# Minibinder design against a LacI family transcriptional regulator

The target is a LacI family transcriptional regulator from Bacteroidota.

Target sequence: MNNISFFHLCRCFFFFFTIFEIVYFQNVLMSQITLKDIAKALNLSPSTVSRAMKNHPAISAETRVLVQEYAETHKYKPNTLAMQLRTNRNTTIGVIVPEIVHYFFSTVLAGIQQEAESEGYNLLFCHSNEDYAREVRSVETLLDARVCGILASQSKTTEKFDHFQEIIDNDVHLVFFDRICTGINTDKVVVDDYAGAYNAVEHMIHTGCQRIAFLGSTPSMPIANNRRMGYEDALRKNKLPVDKNLSRICDTVDLAREIVPELLRSDSLPDAFFCINDEVAAYCMQIVKSAGYGIPEDISVCGFTNSYITEVTDPTLTTVDQHGFEMGKVAARLLINRIEGKETKPGVVSRLIKTELVPKGSTREIVQ

Starting binder sequence: NKAEEYVKEQDKIFKKIKKLKKELEEILKKDEDPENRKKALKLMMKLEKNMRKLWELHTEYQEYRRKERQ

The predicted pose of the binder on its target:
Amino acid sequence: MNNISFFHLCRCFFFFFTIFEIVYFQNVLMSQITLKDIAKALNLSPSTVSRAMKNHPAISAETRVLVQEYAETHKYKPNTLAMQLRTNRNTTIGVIVPEIVHYFFSTVLAGIQQEAESEGYNLLFCHSNEDYAREVRSVETLLDARVCGILASQSKTTEKFDHFQEIIDNDVHLVFFDRICTGINTDKVVVDDYAGAYNAVEHMIHTGCQRIAFLGSTPSMPIANNRRMGYEDALRKNKLPVDKNLSRICDTVDLAREIVPELLRSDSLPDAFFCINDEVAAYCMQIVKSAGYGIPEDISVCGFTNSYITEVTDPTLTTVDQHGFEMGKVAARLLINRIEGKETKPGVVSRLIKTELVPKGSTREIVQ
Amino acid sequence: NKAEEYVKEQDKIFKKIKKLKKELEEILKKDEDPENRKKALKLMMKLEKNMRKLWELHTEYQEYRRKERQ
Repeated sequence: MNNISFFHLCRCFFFFFTIFEIVYFQNVLMSQITLKDIAKALNLSPSTVSRAMKNHPAISAETRVLVQEYAETHKYKPNTLAMQLRTNRNTTIGVIVPEIVHYFFSTVLAGIQQEAESEGYNLLFCHSNEDYAREVRSVETLLDARVCGILASQSKTTEKFDHFQEIIDNDVHLVFFDRICTGINTDKVVVDDYAGAYNAVEHMIHTGCQRIAFLGSTPSMPIANNRRMGYEDALRKNKLPVDKNLSRICDTVDLAREIVPELLRSDSLPDAFFCINDEVAAYCMQIVKSAGYGIPEDISVCGFTNSYITEVTDPTLTTVDQHGFEMGKVAARLLINRIEGKETKPGVVSRLIKTELVPKGSTREIVQ
Repeated sequence: NKAEEYVKEQDKIFKKIKKLKKELEEILKKDEDPENRKKALKLMMKLEKNMRKLWELHTEYQEYRRKERQ
């Protein structure tokens, strides 16, 4: 078993901290009003607004004051980043992510940054915050900046895919990573969620667990469905029942607050929890311990990600490593090969990143 | 006013993030013994907390701005 040191995990996350300021302020700039917004509000042309902001002598003093006061009131700052990117548009890649301050996405972004930088590409990061409308605006912003390619992980609230199709319709290369839009046929990079879940559940079975609860997510996303299938197939292979009451939608701390105590009160107490992420798993551990159970002696707990949070729980949390840094590098490489015309295979390319079970203190040791 | 409050709070959180980042960088240069692991864990948690705070502040201010423009 490959055991990546704790400081290595910290350094991967720390690498993201070096670009955090850039990511944050790019998003602040993208959320401010534009010259087009000012022009529309004041019923002026964008060129008139631009000249007024620069104190162009052809613009009347009255119009200059009107535009400048409006811009100051609404905290407009010239979008020099977008202008700089337009002059370098052949070397700028857009990146859309649903979360930024999250260990997995931080490591993916670090991998993307390293690969893009090594190839001379600049990055423009967009944060959708799991919000469909912000994701649509992110695509619009990136297309307006004329980026040469886009890497995207889909927001979980996205139900329409027209904005992603627009990328393809504008002859801009698109690669999905992590959360794949199933309505768009294009290159993708995913982790092997099925095998990750299967191996995690089988580990708990082989260490003596028989009633394993699954704290999962809605099956509408391939990631969630693949993890559920891995859980169920590991149980079936080992001749354990697939109990519907033990398979719950519980992908937030708030849901865990309600569901975990309910499961602990049942007449058929689960002896393990397999959680869709480390955060739910850590909170599950707190509830289990507060109810008086020992971990792993009475109840085992396993998460998913291998974030640094697995080292702050008591005991440490067994988890599945998604290899986010490698995913980021592979996704960026795939996109860059498309941009540079180096991909010779016809059709879309799909890359699978293998997961790795990382046993720690929250599951029992293998019985020989 | 709201814009001034936002800028003040943003600057405060950013200064804290930059300080924590420097402290974490120094710890990560040391040997990974149990004491240094504990220090690194504490700094990582504080950094993540403050980065989330900063994004929440930005989100709240943008929602305020959106309502005001309507």

All structures and binding effects described here are computed rather than measured.

## F14Y and L28V

The predicted effect of F14Y with L28V, judged against the starting binder, is a large improvement. On the binder's first helix, Phe14 packs against target Glu21 and Tyr24, whereas Tyr14 hydrogen-bonds to Glu21 and packs against target Phe25. The added hydroxyl plausibly suits a site that combines a carboxylate with aromatic rings.

Further along, binder Leu28 contacts target Phe7, Cys10, Phe14 and Arg11, while the smaller Val28 retains only Cys10. The pose also shifts, and neither swap can be credited alone. This candidate becomes the parent sequence, the design on which further swaps are made.

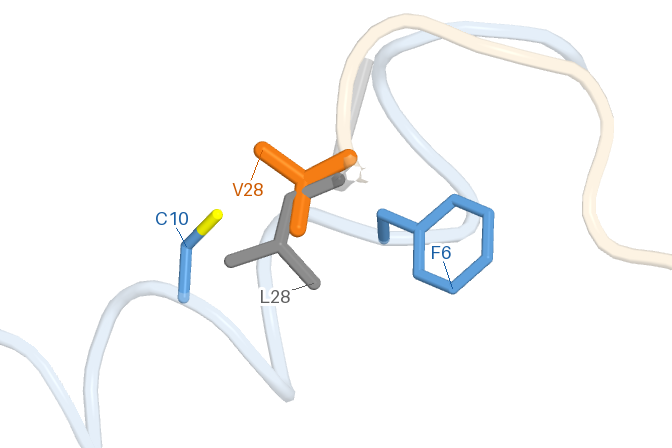
L28V near target Phe6 and Cys10, with the old binder laid onto the new pose, the old side chain gray, the new one orange and target residues blue. The close-ups each come from a single predicted structure, whose polar contacts are dashed; the text follows the consensus of the predictions, so the two can differ.

## I27V

For I27V, predicted binding is up on the parent sequence. Ile27, in the binder's first helix, only grazes target Phe6, and Val27 has no stable contact. Binder Arg69 also loses its packing against target Asp37, so the contacts do not explain the gain. The swap is carried forward.

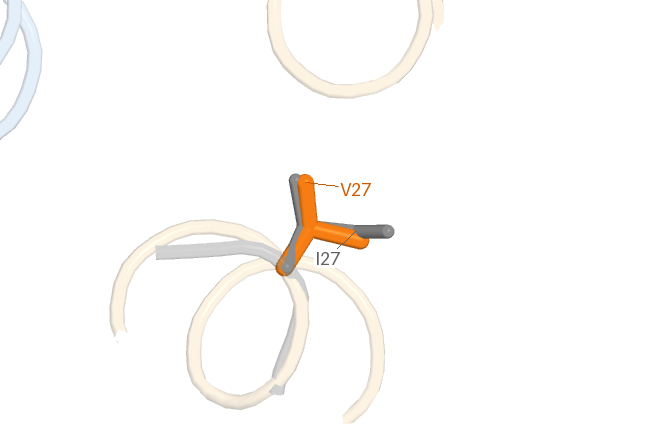
I27V, with the old binder laid onto the new pose and no target residue close enough to draw.

## V7L and A40V

The V7L and A40V candidate is predicted to perform worse than the parent sequence. Binder Leu7 packs against target Lys75, as valine does. On the second helix, Val40 keeps alanine's contact with target Phe6 and adds Val312. However, binder Lys18 loses its salt bridge to target Glu21, and binder Glu48 approaches the like-charged target Glu279. These electrostatic costs may outweigh the added packing. Neither swap is kept.

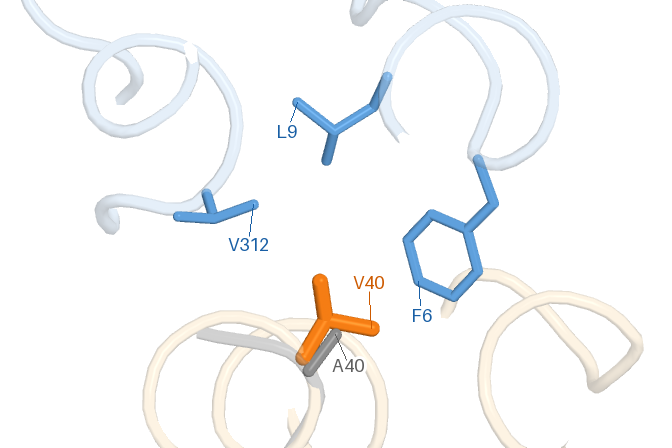
A40V near target Phe6, Leu9 and Val312, with the old binder laid onto the new pose.

## Y14V, E48I, T59Q and R66T

The computed verdict on Y14V, E48I, T59Q and R66T is sharply reduced binding. Binder Val14 cannot hydrogen-bond to target Glu21 and scarcely reaches Phe25. Midway along the binder's second helix, Ile48 still packs against target Tyr308 but lacks glutamate's hydrogen bond to it, and trades target Phe16 for Phe13.

Binder Gln59 gains a hydrogen bond to target Asn129, and Thr66 removes both packing and a like-charge approach at target Arg137. The lost hydrogen bonds, together with another break in the salt bridge from binder Lys18, probably outweigh these gains. The parent sequence stands.

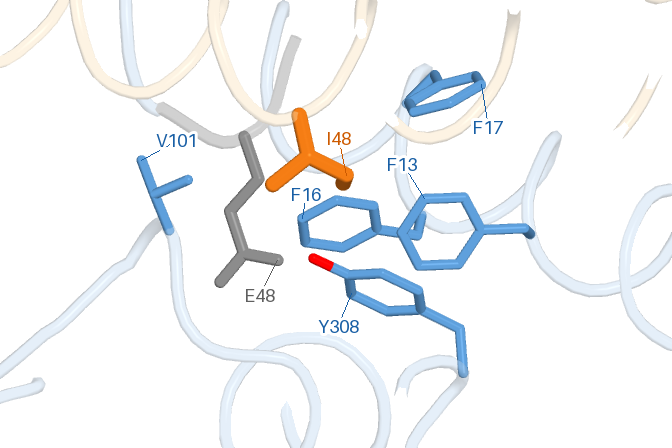
E48I with target Phe13, Phe16, Phe17, Val101 and Tyr308.

## K18Q, V28L, R37K and L41F

The modelled effect of K18Q, V28L, R37K and L41F on binding is a large reduction from the parent sequence. Neutral Gln18 gives up the binder's salt bridge to target Glu21, and neighboring Tyr14 loses its hydrogen bond to the same residue. Binder Lys37 replaces arginine's salt bridge to target Glu311 with a hydrogen bond to its backbone.

Binder Leu28 gains target Phe7 and the Arg11 backbone but leaves Phe14. Binder Phe41 keeps target Val312 and exchanges Glu311 for Phe6 and Tyr308. Weakened charge pairing is a plausible cause, although no swap is isolated. All are discarded.

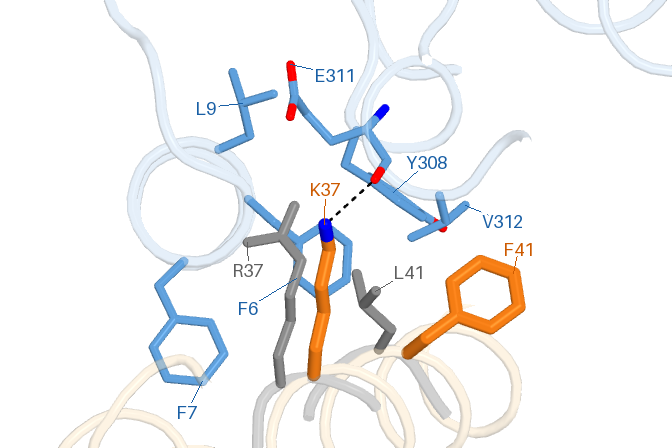
L41F and R37K with target Phe6, Phe7, Leu9, Tyr308, Glu311 and Val312.

## Y14I, M44S, L54Y and W55Y

With Y14I, M44S, L54Y and W55Y, predicted binding is far down, and the binder adopts a different pose. In the parent sequence, Trp55 lies among target Phe20, Val23, Tyr24, Asn27, Ile100 and Val101 and hydrogen-bonds to His127, while binder Leu54 covers Phe20 and Tyr24. The replacement tyrosines instead sit near target Ser106 and bond to the backbone of Ile100 and Val101.

Binder Ser44 loses methionine's packing against target Cys10, Phe13 and Tyr308, and Ile14 loses the bond to target Glu21. Altering so many anchors together probably undermines the original fit. The candidate is dropped.

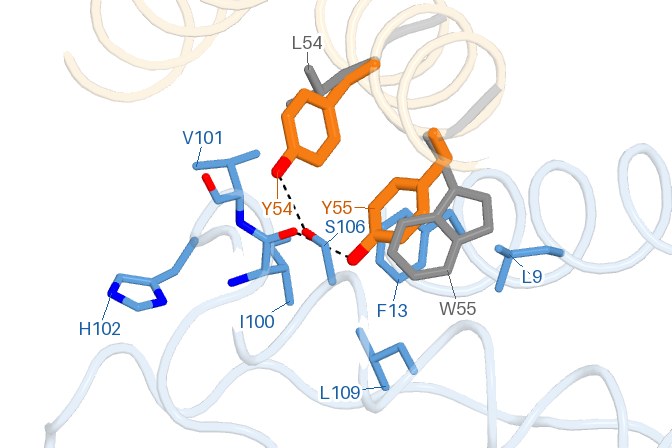
W55Y and L54Y near target Phe13, Ile100, Val101, Ser106 and Leu109, with the old binder laid onto the new pose.

## I17M and R37W

Against the target, the I17M and R37W form is expected to perform worse than the parent sequence. Binder Met17 extends isoleucine's contact with target Phe17 to Phe20. Early in the second helix, Trp37 packs against target Phe6, Leu9 and Glu311 but cannot reproduce arginine's salt bridge to Glu311. Binder Gln62 also loses a hydrogen bond to target Arg134. The extra hydrophobic contact apparently fails to compensate, and neither swap is retained.

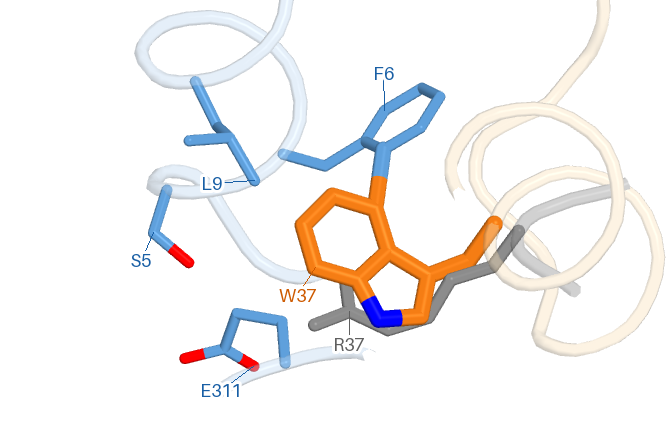
R37W with target Ser5, Phe6, Leu9 and Glu311.

## V7F, E32K, M44I and Q62H

The predicted verdict on V7F, E32K, M44I and Q62H is reduced binding. Binder Phe7 adds packing against target His74. In the loop between the binder's helices, Lys32 packs against target Asn3 and Phe6 but loses glutamate's hydrogen bond to the Phe6 backbone. Branched Ile44 no longer reaches target Cys10, and His62 lacks glutamine's hydrogen bonds to target Ser31 and Arg134.

The salt bridges to target Glu21 and Glu311 also disappear, so the decline may reflect several polar losses. The parent sequence is unchanged.

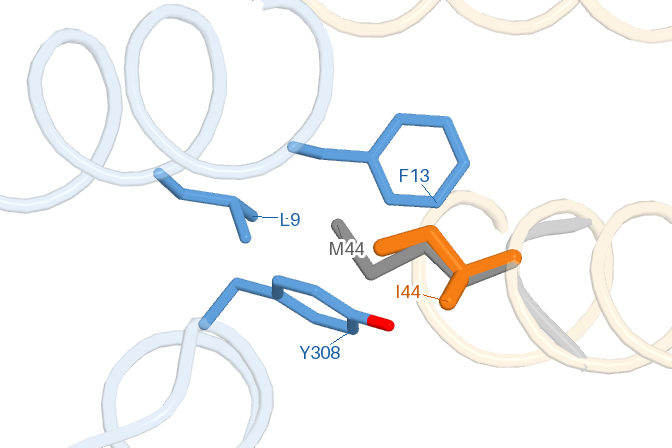
M44I near target Leu9, Phe13 and Tyr308, with the old binder laid onto the new pose.

## L47M and H58L

The computed effect of L47M with H58L on binding is an improvement over the parent sequence. Both lie on the binder's second helix. Met47 keeps leucine's contact with target Phe13 and also reaches Phe17, as suits a longer, flexible side chain. Leu58 meets the same target residues as histidine (Tyr24, Asn27 and Val28) and may better match this largely nonpolar patch. Their contributions cannot be separated, and both are carried forward.

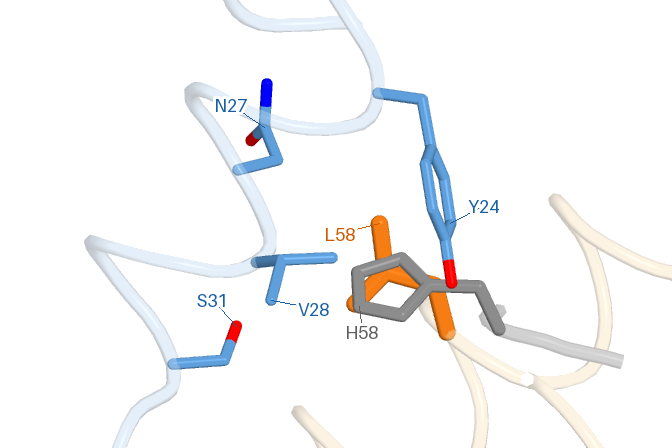
H58L with target Tyr24, Asn27, Val28 and Ser31.

## Q10M, I17L, L41F and E63D

For Q10M, I17L, L41F and E63D, modelled binding is up. Binder Met10 gives up glutamine's hydrogen bond to target Tyr24, while Leu17 preserves packing against target Phe17. Binder Phe41 adds target Ile309 to leucine's contact with Val312, and nearby Met44 and Met45 gain target Val312 and Tyr308, respectively. Binder Asp63 forms salt bridges with both target Arg134 and Arg137, where glutamate pairs only with Arg137.

Fuller packing and charge pairing could each contribute. L41F also appears in an earlier, much weaker candidate, so any benefit may depend on the accompanying swaps. The whole set enters the parent sequence.

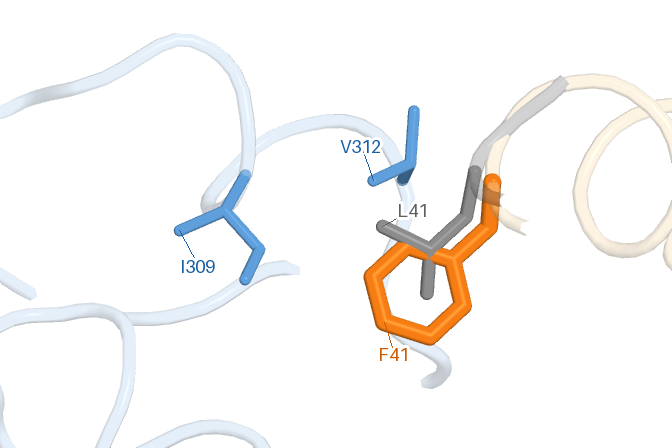
L41F with target Ile309 and Val312.

## E25Q and K29E

The E25Q and K29E form is predicted to perform on a par with the parent sequence. Late in the binder's first helix, Gln25 packs against target Phe14 just as glutamate does, and neither lysine nor glutamate at position 29 makes a lasting contact. Charge here appears to matter little, at least in this combination. The swaps are not adopted.

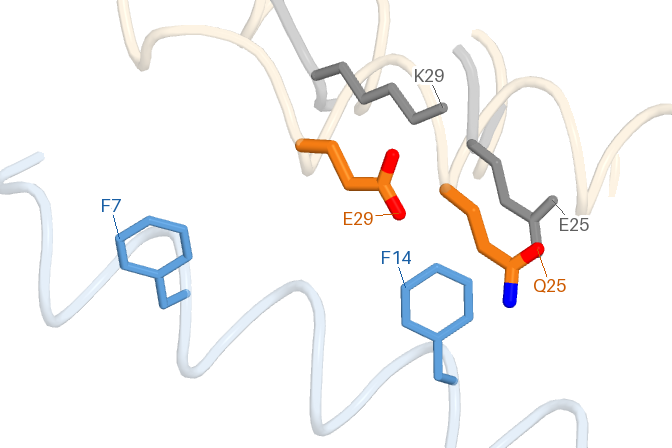
E25Q and K29E with target Phe7 and Phe14.

## V28L, M47I, T59E and D63E

The modelled verdict on V28L, M47I, T59E and D63E is greatly reduced binding. Binder Glu63 loses aspartate's salt bridges to target Arg134 and Arg137 despite having the same charge. Binder Glu59 trades packing on target His127 for a hydrogen bond to Asn129, while Ile47 keeps methionine's partners.

Binder Leu28 again bonds to the backbone of target Arg11 and leaves Phe14. Each comparison at this position favors the candidate with valine, though always alongside other swaps. The lost salt bridges may also contribute. The parent sequence is retained.

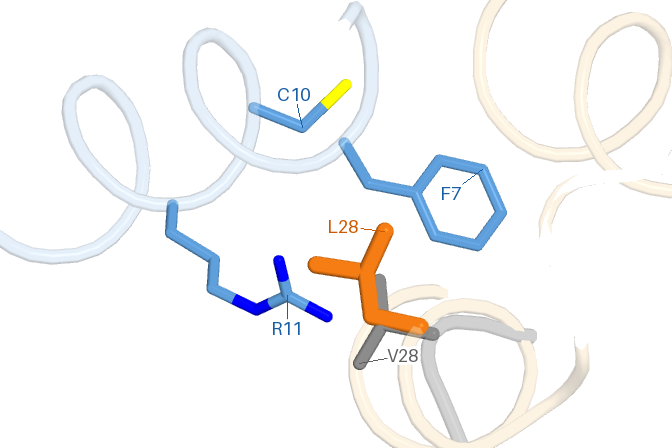
V28L near target Phe7, Cys10 and Arg11, with the old binder laid onto the new pose.

## L24V and M51V

The predicted effect of L24V with M51V on binding is a large reduction from the parent sequence. Both swaps shorten binder side chains facing the target's phenylalanine-rich helix. Val24 keeps target Phe14 but loses Phe13, and Val51 keeps target Phe17, Phe20 and Val101 but loses Phe16. Binder Met44, Met45 and Glu48 also shed packing contacts. Valine probably underfills this region, and it is also less favorable in helices. Both swaps are set aside.

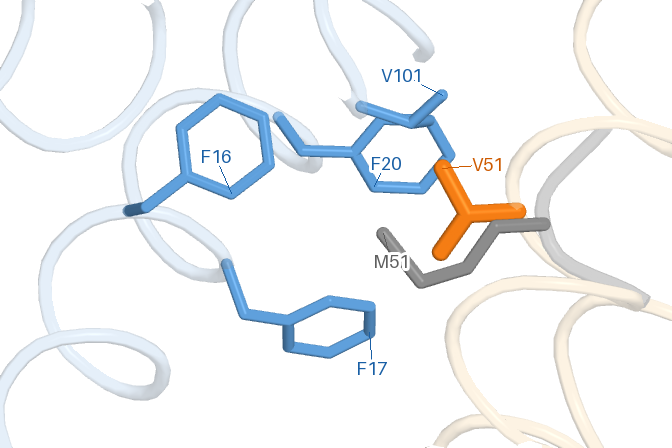
M51V with target Phe16, Phe17, Phe20 and Val101.

## E4V and L24Y

With E4V and L24Y, computed binding is down. Binder Glu4 only brushes target Thr73 and His74, and Val4 makes no persistent contact. Binder Tyr24 replaces leucine's packing against target Phe13 and Phe14 with a hydrogen bond to the Cys10 backbone, in a different pose. Together with the L24V candidate, this suggests that leucine fits the site better than a smaller or a bulkier residue. The parent sequence stays.

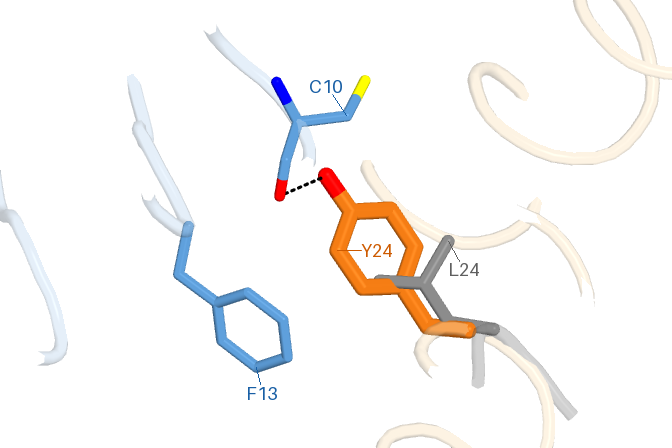
L24Y near target Cys10 and Phe13, with the old binder laid onto the new pose.

## E4T and L54Y

The E4T and L54Y form is expected to perform far worse than the parent sequence. Binder Thr4 remains peripheral, skimming target His74. Binder Tyr54 contacts target Phe20 and Tyr24, as leucine does, but neighboring Trp55 loses target Tyr24 and Met51 loses target Phe17. The larger ring may displace these anchors, which would also fit the earlier candidate containing L54Y. Neither swap is kept.

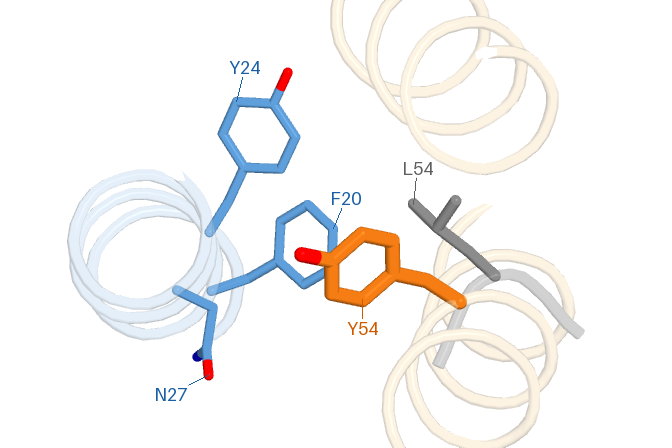
L54Y with target Phe20, Tyr24 and Asn27.

## Final design

The best design carries Q10M, F14Y, I17L, I27V, L28V, L41F, L47M, H58L and E63D. Its modelled interface is confident, and it is predicted to bind far better than the starting binder.

Final sequence: NKAEEYVKEMDKIYKKLKKLKKELEEVVKKDEDPENRKKAFKLMMKMEKNMRKLWELLTEYQDYRRKERQ

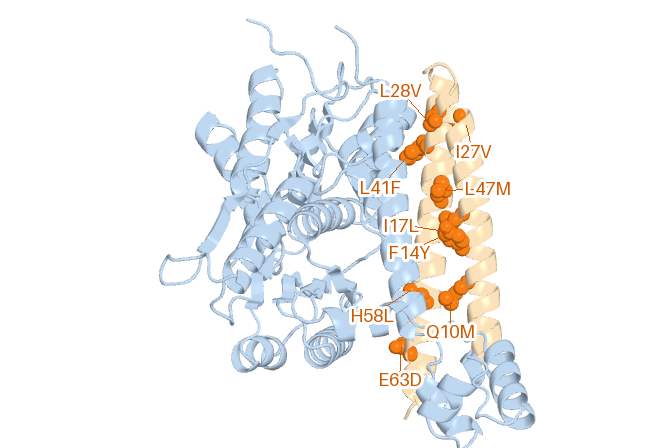
The whole final complex, with the target pale blue, the binder pale orange and side chains that differ from the start as orange spheres.

## What the target wants from a binder

The predictions favor a closely fitted hydrophobic face along the target's aromatic stretch from Phe6 to Tyr24. Binder Leu24 and Val28 cover its early part, and Met44, Met47 and Met51 supply long, flexible side chains across Phe13, Phe16 and Phe17. Binder Leu54, Trp55 and Leu58 cover the region around target Phe20 and Tyr24, with Trp55 also reaching His127. Binder Phe41 extends the packing to target Ile309 and Val312.

Around this face, the favored designs pair polar groups: binder Tyr14 and Lys18 with target Glu21, binder Glu48 with target Tyr308, and binder Asp63 with target Arg134 and Arg137. Arg37 is also retained, although its salt bridge to target Glu311 is absent from the final model.

The predictions disfavor shortening the central hydrophobic side chains, placing tyrosine at binder positions 24 or 54, restoring leucine at 28, and trading polar partners for extra packing. Only I27V is tested alone, so these preferences are inferred from combinations of swaps.